# A nanobody against the helical face of a Hydra splicing factor

The target was a Hydra vulgaris protein annotated as splicing factor, arginine/serine-rich 19-like, possibly just one domain of it. Its site was mostly helical, with lysines and arginines surrounding a few hydrophobic side chains. The binder was a 112-residue nanobody, numbered sequentially along its chain instead of by an antibody scheme. Every structure and binding outcome here was computed, and none was measured.

Target sequence: MKERSENMGSSKPKSTDYLMRRAKVEEQMKRVLKVYFKNREITKEEYKNILKKAVPQVTLSDSPIIPAKIQSLMTKFVRKCKGQRLREDKKSTKTATKTATKTKKEFAEQQR

Starting nanobody: EVQLVESGGGLVQAGGSLRLSCVASGITISDDVLAWYRQPPGNERDWVATIFDDITFYADSVKGRFTVSRDNAKNTLYLQMNSLEPEDTATYYCWDIMRDIWGQGTLVTVSS

Predicted starting complex, target first:
């Protein structure tokens, strides 16, 4: 359900303290994710999606912002994205075994 | 078929306890980022708790009263709810954040 995932927490008024905390959390998450992006371990779309899903999990908590926990969370998301992409690539490759590489590109786009 | 199914909801008096379960089928959740959300009657979904690996986060309103956990052998996420208050009345949902899969919900009613 696309609407449910996109609207987590967005329907409530946002305070100045919330917005400042969110910016700090986002900055720390981006710091970790930029390394993975530069190393080509995640795509630009995966980078954006990870932030969308992860930022609320730390921002809405009253816990201190702990860099080691942010790094663990980012690493978890990155590993999941890589595993999902690998499985999707295997499906596309297996389907295209007879018809060569020409159809592989189309299957990848279809599975987005 | 991939499903998350919540159970354990019911009617309980204020001060009581309940344990909610979320059983996953068609996927293995042991390596995932998992959350509980709740929707009070006539209100929007509110975040309750998140768990990944041994790391947990709690909303301020439930901290100290609720405990999120999981049993990897049973492929099940739990929410132990103690010292329940009428304000805890809601439909409780589990969410596999990285897969974007929600359960159907289980109703908890706390009477005064």
């Amino acid at each position: 359900m696309k609407e449910r995932s996109e609207n987590m927490g967005s329907s409530k008024p946002k305070s100045t303290d919330y917005l400042m905390r969110r910016a700090k959390v986002e900055e720390q998450m981006k710091r970790v994710l930029k390394v993975y992006f530069k190393n080509r371990e995640i795509t630009k779309e995966e980078y954006k999606n990870i932030l969308k899903k992860a930022v609320p999990q730390v921002t809405l908590s009253d816990s201190p912002i702990i860099p080691a926990k942010i790094q663990s969370l980012m690493t978890k998301f990155v590993r999941k994205c890589k595993g999902q992409r690998l499985r999707e690539d295997k499906k596309s490759t297996k389907t295209a075994t007879k018809t060569a590489t020409k159809t592989k590109k189309e299957f990848a786009e279809q599975q987005r | 078929e991939v499903q998350l199914v919540e159970s354990g909801g019911g009617l309980v008096q204020a001060g009581g306890s309940l344990r909610l379960s979320c059983v996953a089928s068609g996927i293995t959740i042991s390596d995932d980022v998992l959350a509980w959300y709740r929707q009070p009657p006539g209100n929007e979904r509110d975040w309750v708790a998140t768990i990944f690996d041994d790391i947990t986060f709690y909303a301020d309103s439930v901290k100290g009263r609720f405990t999120v956990s999981r049993d990897n052998a049973k492929n099940t996420l739990y929410l132990q709810m103690n010292s329940l208050e009428p304000e805890d009345t809601a439909t409780y949902y589990c969410w596999d954040i990285m897969r974007d899969i929600w359960g159907q919900g289980t109703l908890v009613t706390v009477s005064s």

In the starting model, binder D31 and D53 formed salt bridges with target K76, and binder D32 with target K80. Binder V33, F52 and M98 covered parts of the target stretch from S72 to K80, while binder T50 hydrogen-bonded to target Q57. Each trial added mutations to the reference, the top-ranked design up to that point, and was compared with it.

## The CDRs across the helical face

Trial 1 combined D53E, Y58W and I97W, and predicted affinity fell. Binder E53 reached target R79 as well as K76, while W58 only grazed the target around L60 to D62. Binder W97 kept its backbone hydrogen bond to target K53 and lay against I50 and F77 instead of Q57. The pose shifted, and binder D32 lost its salt bridge to target K80. The larger side chains may have gained contacts at the expense of the existing fit.

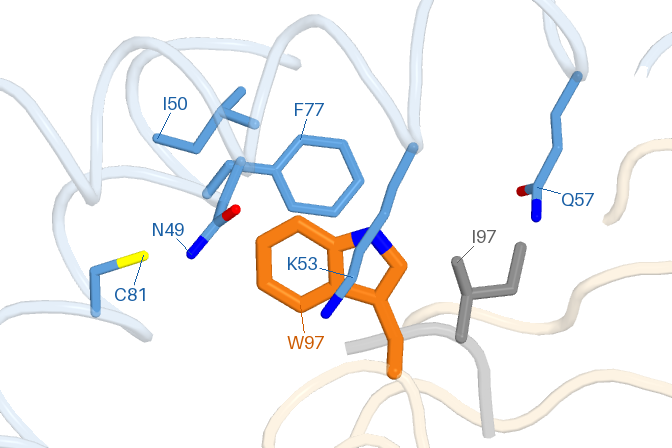
I97W near target I50, K53 and F77, with the old side chain in gray, the new one in orange and target residues in blue. Each close-up shows one of several predicted models, with close polar atoms joined by dashes; the description keeps to bonds found in a majority of the models.

In trial 2, D54E, F57L and R99N left predicted affinity about the same. Neither acid at binder position 54 held a steady contact. Binder L57 still met target S61 but no longer V58. N99 removed a positive charge from beside target K80 and R87, and binder Y37 gained a hydrogen bond to target Q57. Gains and losses may have cancelled, and the reference stayed.

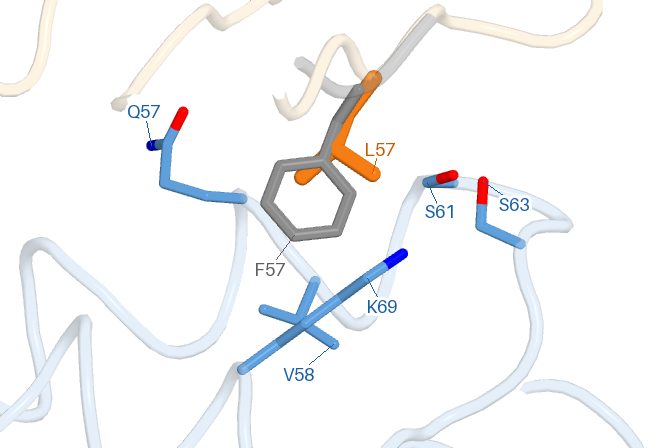
F57L near target Q57, V58 and S61.

Trial 3 paired D32V with F57Y and scored far below the reference. The complex could not be modelled with confidence. Valine could not replace the salt bridge from binder D32 to target K80, and tyrosine added a hydroxyl to a ring that had rested against target V58 and S61. Either could have contributed.

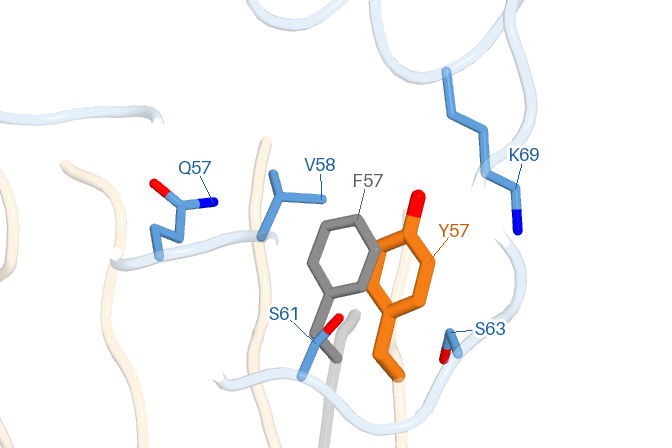
F57Y beside target V58 and S61.

## Binder aspartates and target lysines

D100G, alone in trial 4, was predicted to weaken binding greatly. No reliable pose emerged, although binder D100 had only brushed target K53. So faint a contact did not explain the loss.

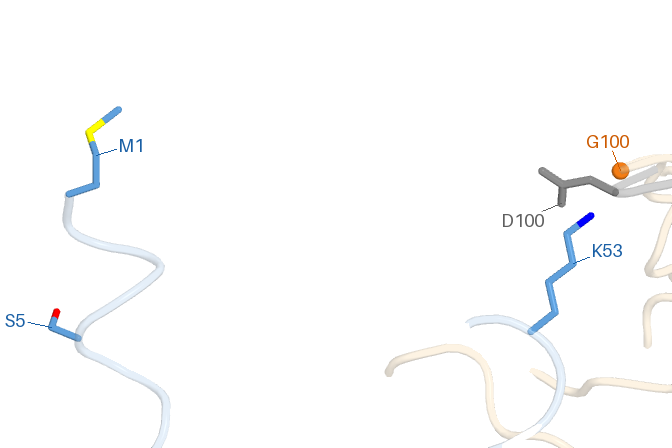
D100G near target K53, M1 and S5.

With D32G in trial 5, predicted affinity decreased. The binder's placement became uncertain. Glycine removed the carboxylate that had paired with target K80 and probably made CDR1 more flexible, so either charge or loop shape could have mattered.

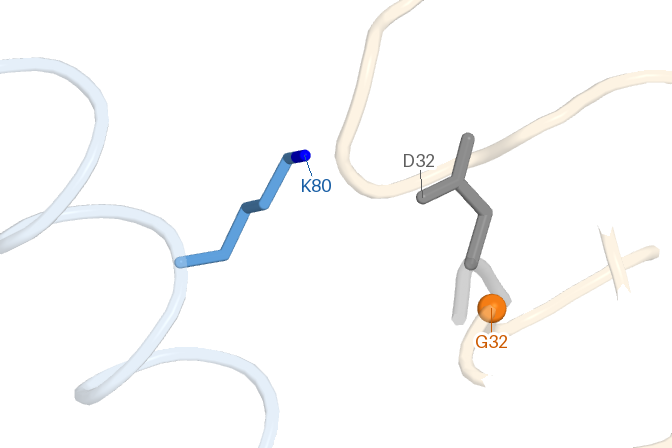
D32G beside target K80.

Trial 6 introduced D53N and D100N, which together were expected to hurt badly. The prediction settled on no dependable arrangement. Asparagine is close to aspartate in size but uncharged, so the binder had given up negative charge near both target K76 and target K53.

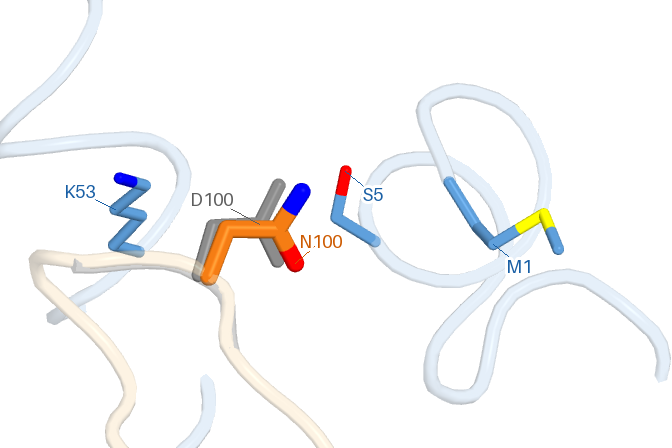
D100N near target K53, with the variant laid onto the earlier design's pose.

Trial 7 took D53N by itself, and it scored below the reference. The salt bridge to target K76 became a hydrogen bond, and the pose moved. A neutral amide apparently made a poorer partner for this lysine than a carboxylate did.

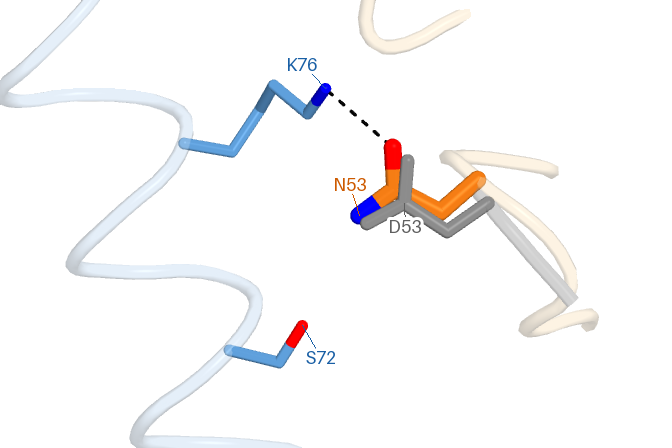
D53N beside target S72 and K76.

For D100N alone, in trial 8, predicted affinity fell steeply. Again there was no trustworthy pose, so this mutation was sufficient for a loss like that in trial 6. Since glycine and asparagine both fared poorly, the carboxylate itself seemed important, perhaps for attraction to the basic target or for shaping CDR3.

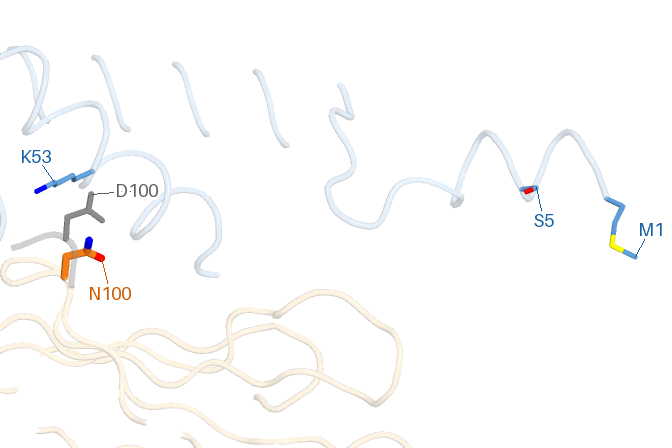
D100N near target K53, M1 and S5.

## The hydrophobic contacts and their polar neighbours

Trial 9 made V33I and R99T, and the pair was predicted to weaken binding. Binder I33 added target F77 to its contacts with L73 and K76. T99 removed the like charge near target K80 and R87 but found no steady partner. Meanwhile, binder D31 lost its salt bridge to target K76 and binder M98 lost contact with the same lysine, which may have outweighed the local gains.

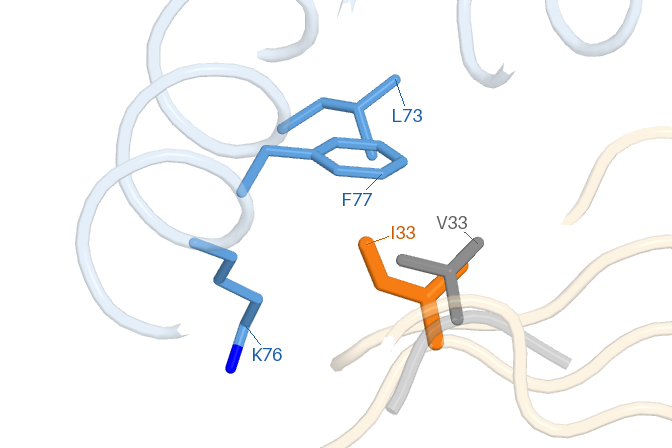
V33I among target L73, K76 and F77.

Predicted affinity dropped sharply in trial 10, with F57D and M98Y. The model could not place the binder securely. Aspartate put a charge where a phenyl ring had met target V58 and S61. Tyrosine put a rigid ring where flexible methionine had fitted against target K76, F77 and K80. Their separate effects remained unknown.

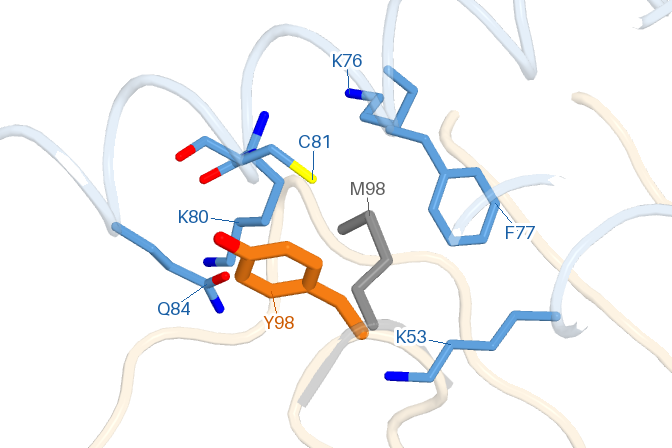
M98Y near target K76, F77 and K80, with the variant laid onto the earlier design's pose.

The single mutation I55D in trial 11 scored far below the reference. Binder I55 had leaned against target K69, and with aspartate the docking was unresolved. Lysine has a hydrocarbon stem as well as a charged tip, and the isoleucine may have been covering that stem. The new acid also extended a run of binder aspartates at 53 and 54, possibly adding repulsion within CDR2.

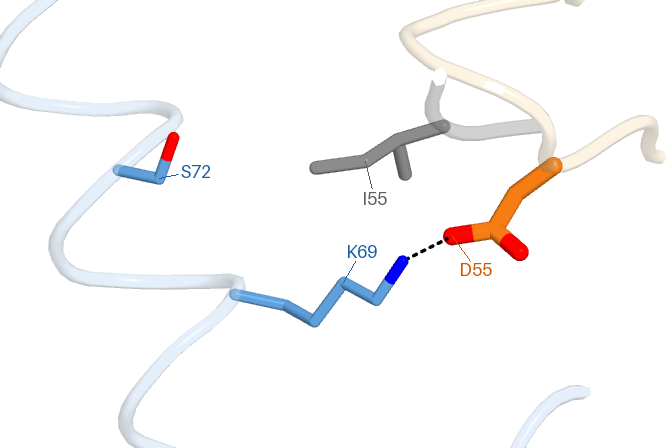
I55D beside target K69 and S72.

Trial 12 brought D31Q and D53E, and predicted affinity decreased greatly. No convincing complex formed in the model. Both binder aspartates had bridged to target K76; one became neutral and the other longer. Glutamate had reached that lysine in trial 1, so it was capable of the pairing, but neither mutation was isolated here.

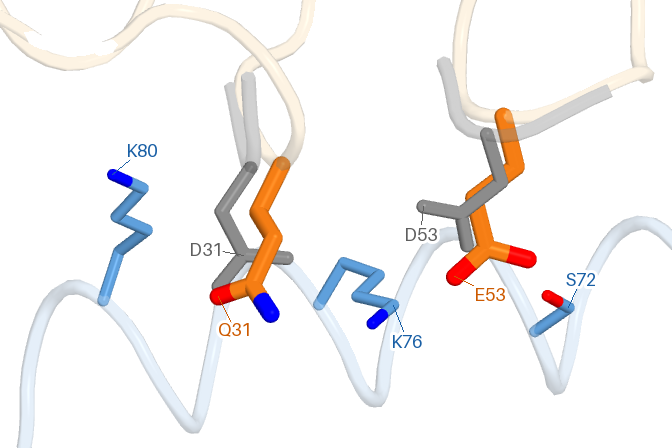
D31Q and D53E near target S72, K76 and K80.

A35H, in trial 13, was expected to hurt binding severely. Binder A35 had been in only glancing contact with target Q57, and the histidine variant had no well-defined pose. An imidazole ring may have been too bulky for the space around the alanine's methyl group.

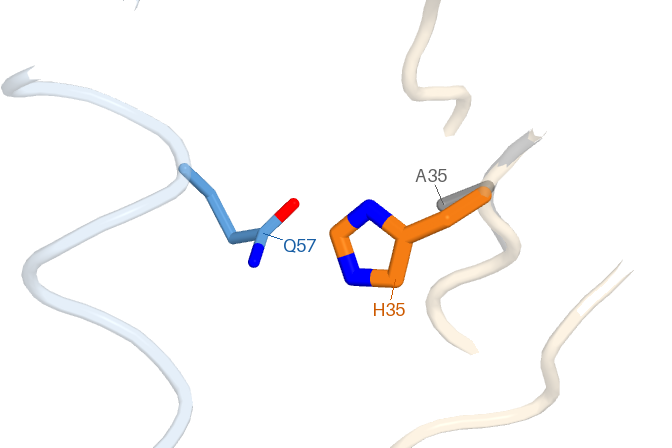
A35H near target Q57, with the variant laid onto the earlier design's pose.

Trial 14 joined T50F to I97K, and predicted affinity fell a long way. The binding geometry was left in doubt. Phenylalanine removed the hydroxyl with which binder T50 could bond to target Q57. Lysine replaced a hydrophobic side chain beside target K53 and Q57 with a positive charge. Either crowding or repulsion was plausible.

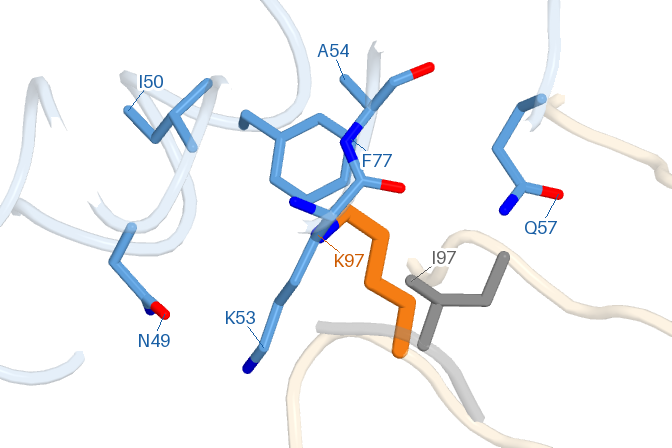
I97K near target K53, Q57 and F77, with the variant laid onto the earlier design's pose.

## The patch around target F77 and K80

In trial 15, M98L was predicted to strengthen binding. Binder L98 met target K76, F77 and K80, as methionine had. Branched and less flexible, leucine may have fitted the aromatic ring and lysine stems better. The contacts alone did not explain the gain, since the salt bridges of binder D31 and D32 disappeared, as did the backbone hydrogen bond from binder I97 to target K53. This variant became the reference.

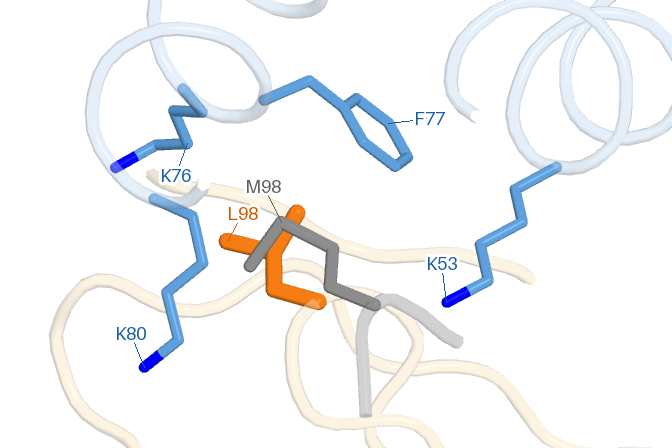
M98L among target K76, F77 and K80.

Trial 16 added F52I and I97V, and predicted affinity rose. The pose shifted: binder F52 had lain against target S72, L73 and K76, whereas I52 sat against K76, F77 and K80. Binder V97 gave up contact with target Q57 and F77 but regained the backbone hydrogen bond to K53.

CDR1 moved too. Binder V33 left target L73 and K76 for F77, binder S30 made a backbone hydrogen bond to target K80, and binder D31 traded a backbone bond to target K76 for a salt bridge with R87. The smaller side chains may together have allowed this new seating, and both were carried forward.

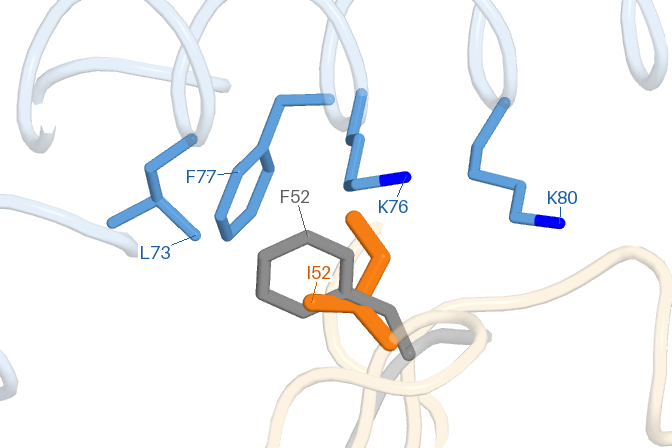
F52I near target L73, K76, F77 and K80, with the old binder laid onto the new pose.

D32T, I52M and A59V, combined in trial 17, scored far below the new reference. Binder D32 had been hydrogen-bonded to target Q84, whereas T32 only skimmed K80 and Q84. Binder M52 added a contact with target L73, and V59, like the alanine before it, hardly reached target L60. Elsewhere, binder D54 lost its salt bridge to target K76, and binder W47 and L98 lost hydrogen bonds to target Q57 and N49, respectively. These polar losses probably counted for more than the added hydrophobic contact.

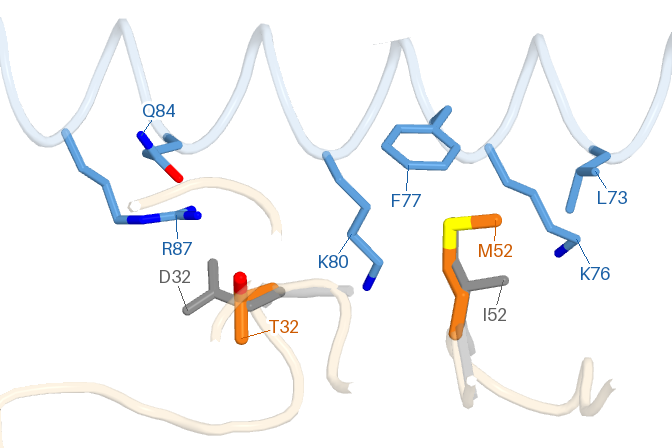
I52M and D32T near target L73, F77, K80 and Q84.

Trial 18 made D31Y, I52F and D53G, and predicted affinity decreased sharply. The variant lacked a credible docked structure. It had lost the charge pairing binder D31 with target R87, along with binder D53's salt bridges to target K76, R79 and K80. The bulky ring also returned to binder position 52, so the loss could not be assigned to a single mutation.

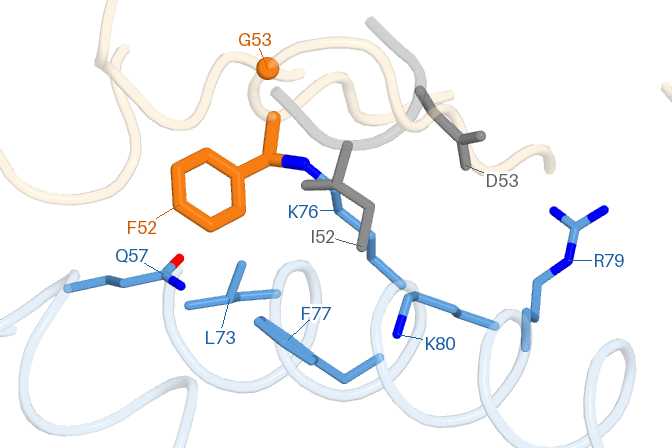
I52F and D53G near target K76, F77, R79 and K80.

With V33I, D54E and F57L in trial 19, predicted affinity increased. Binder I33 kept valine's contacts with target F77 and K80, and E54 kept the salt bridge to target K76. Binder L57 stayed against target L73 but left Q57, and binder W47 lost its hydrogen bond to that glutamine. These contacts offered no clear reason for the gain. All three mutations had appeared in unretained combinations in trials 2 and 9, so their value may have depended on the new pose or on accompanying mutations. This time they were kept.

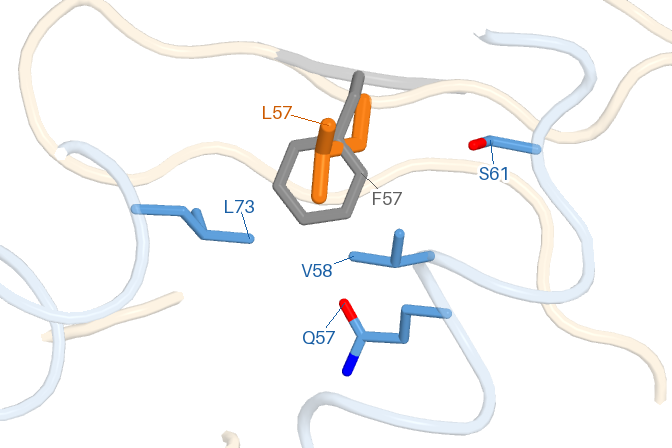
F57L near target Q57 and L73.

## The assembled interface

The best design was that of trial 19, carrying V33I, F52I, D54E, F57L, I97V and M98L. It scored far above the starting nanobody, and its interface was predicted with confidence.

Final nanobody: EVQLVESGGGLVQAGGSLRLSCVASGITISDDILAWYRQPPGNERDWVATIIDEITLYADSVKGRFTVSRDNAKNTLYLQMNSLEPEDTATYYCWDVLRDIWGQGTLVTVSS

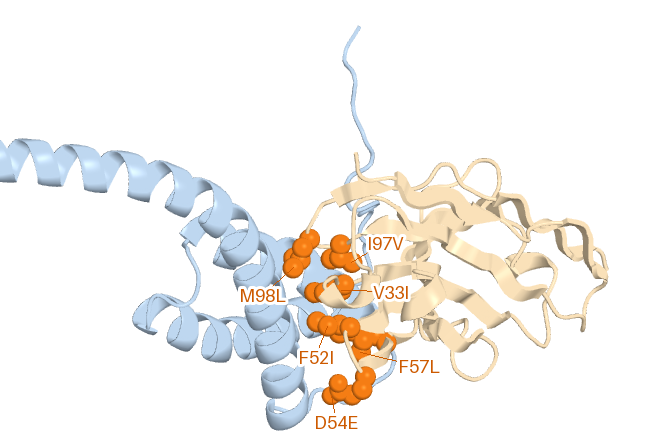
The final complex, with the target in pale blue, the binder in pale orange and side chains that differ from the start as orange spheres.

The predictions favored medium-sized, branched hydrophobic side chains along the target helix from L73 to C81. Binder I33 and I52 met target F77 and K80, L98 met K80 and C81, and I55 and L57 met L73. Nearby, binder W95 and V97 lay against target K53, while binder W47 and T50 engaged target Q57, the threonine through a hydrogen bond.

Around this patch, the models favored acids facing the target's basic residues: binder D53 with target K76 and K80, binder E54 with target K76, and binder D31 with target R87. They also favored retaining binder D32 and D100, although neither was a prominent contact in the final pose.

On these predictions, the changes to avoid were neutralizing binder D32, D53 or D100, putting aspartate at position 55, and putting histidine at 35. Bulky rings at binder positions 50, 97 and 98 were also suspect, though they appeared only in combinations. Like charges persisted between binder R99 and target R87 and between binder D60 and target D62, but neither combination that replaced R99 raised predicted affinity.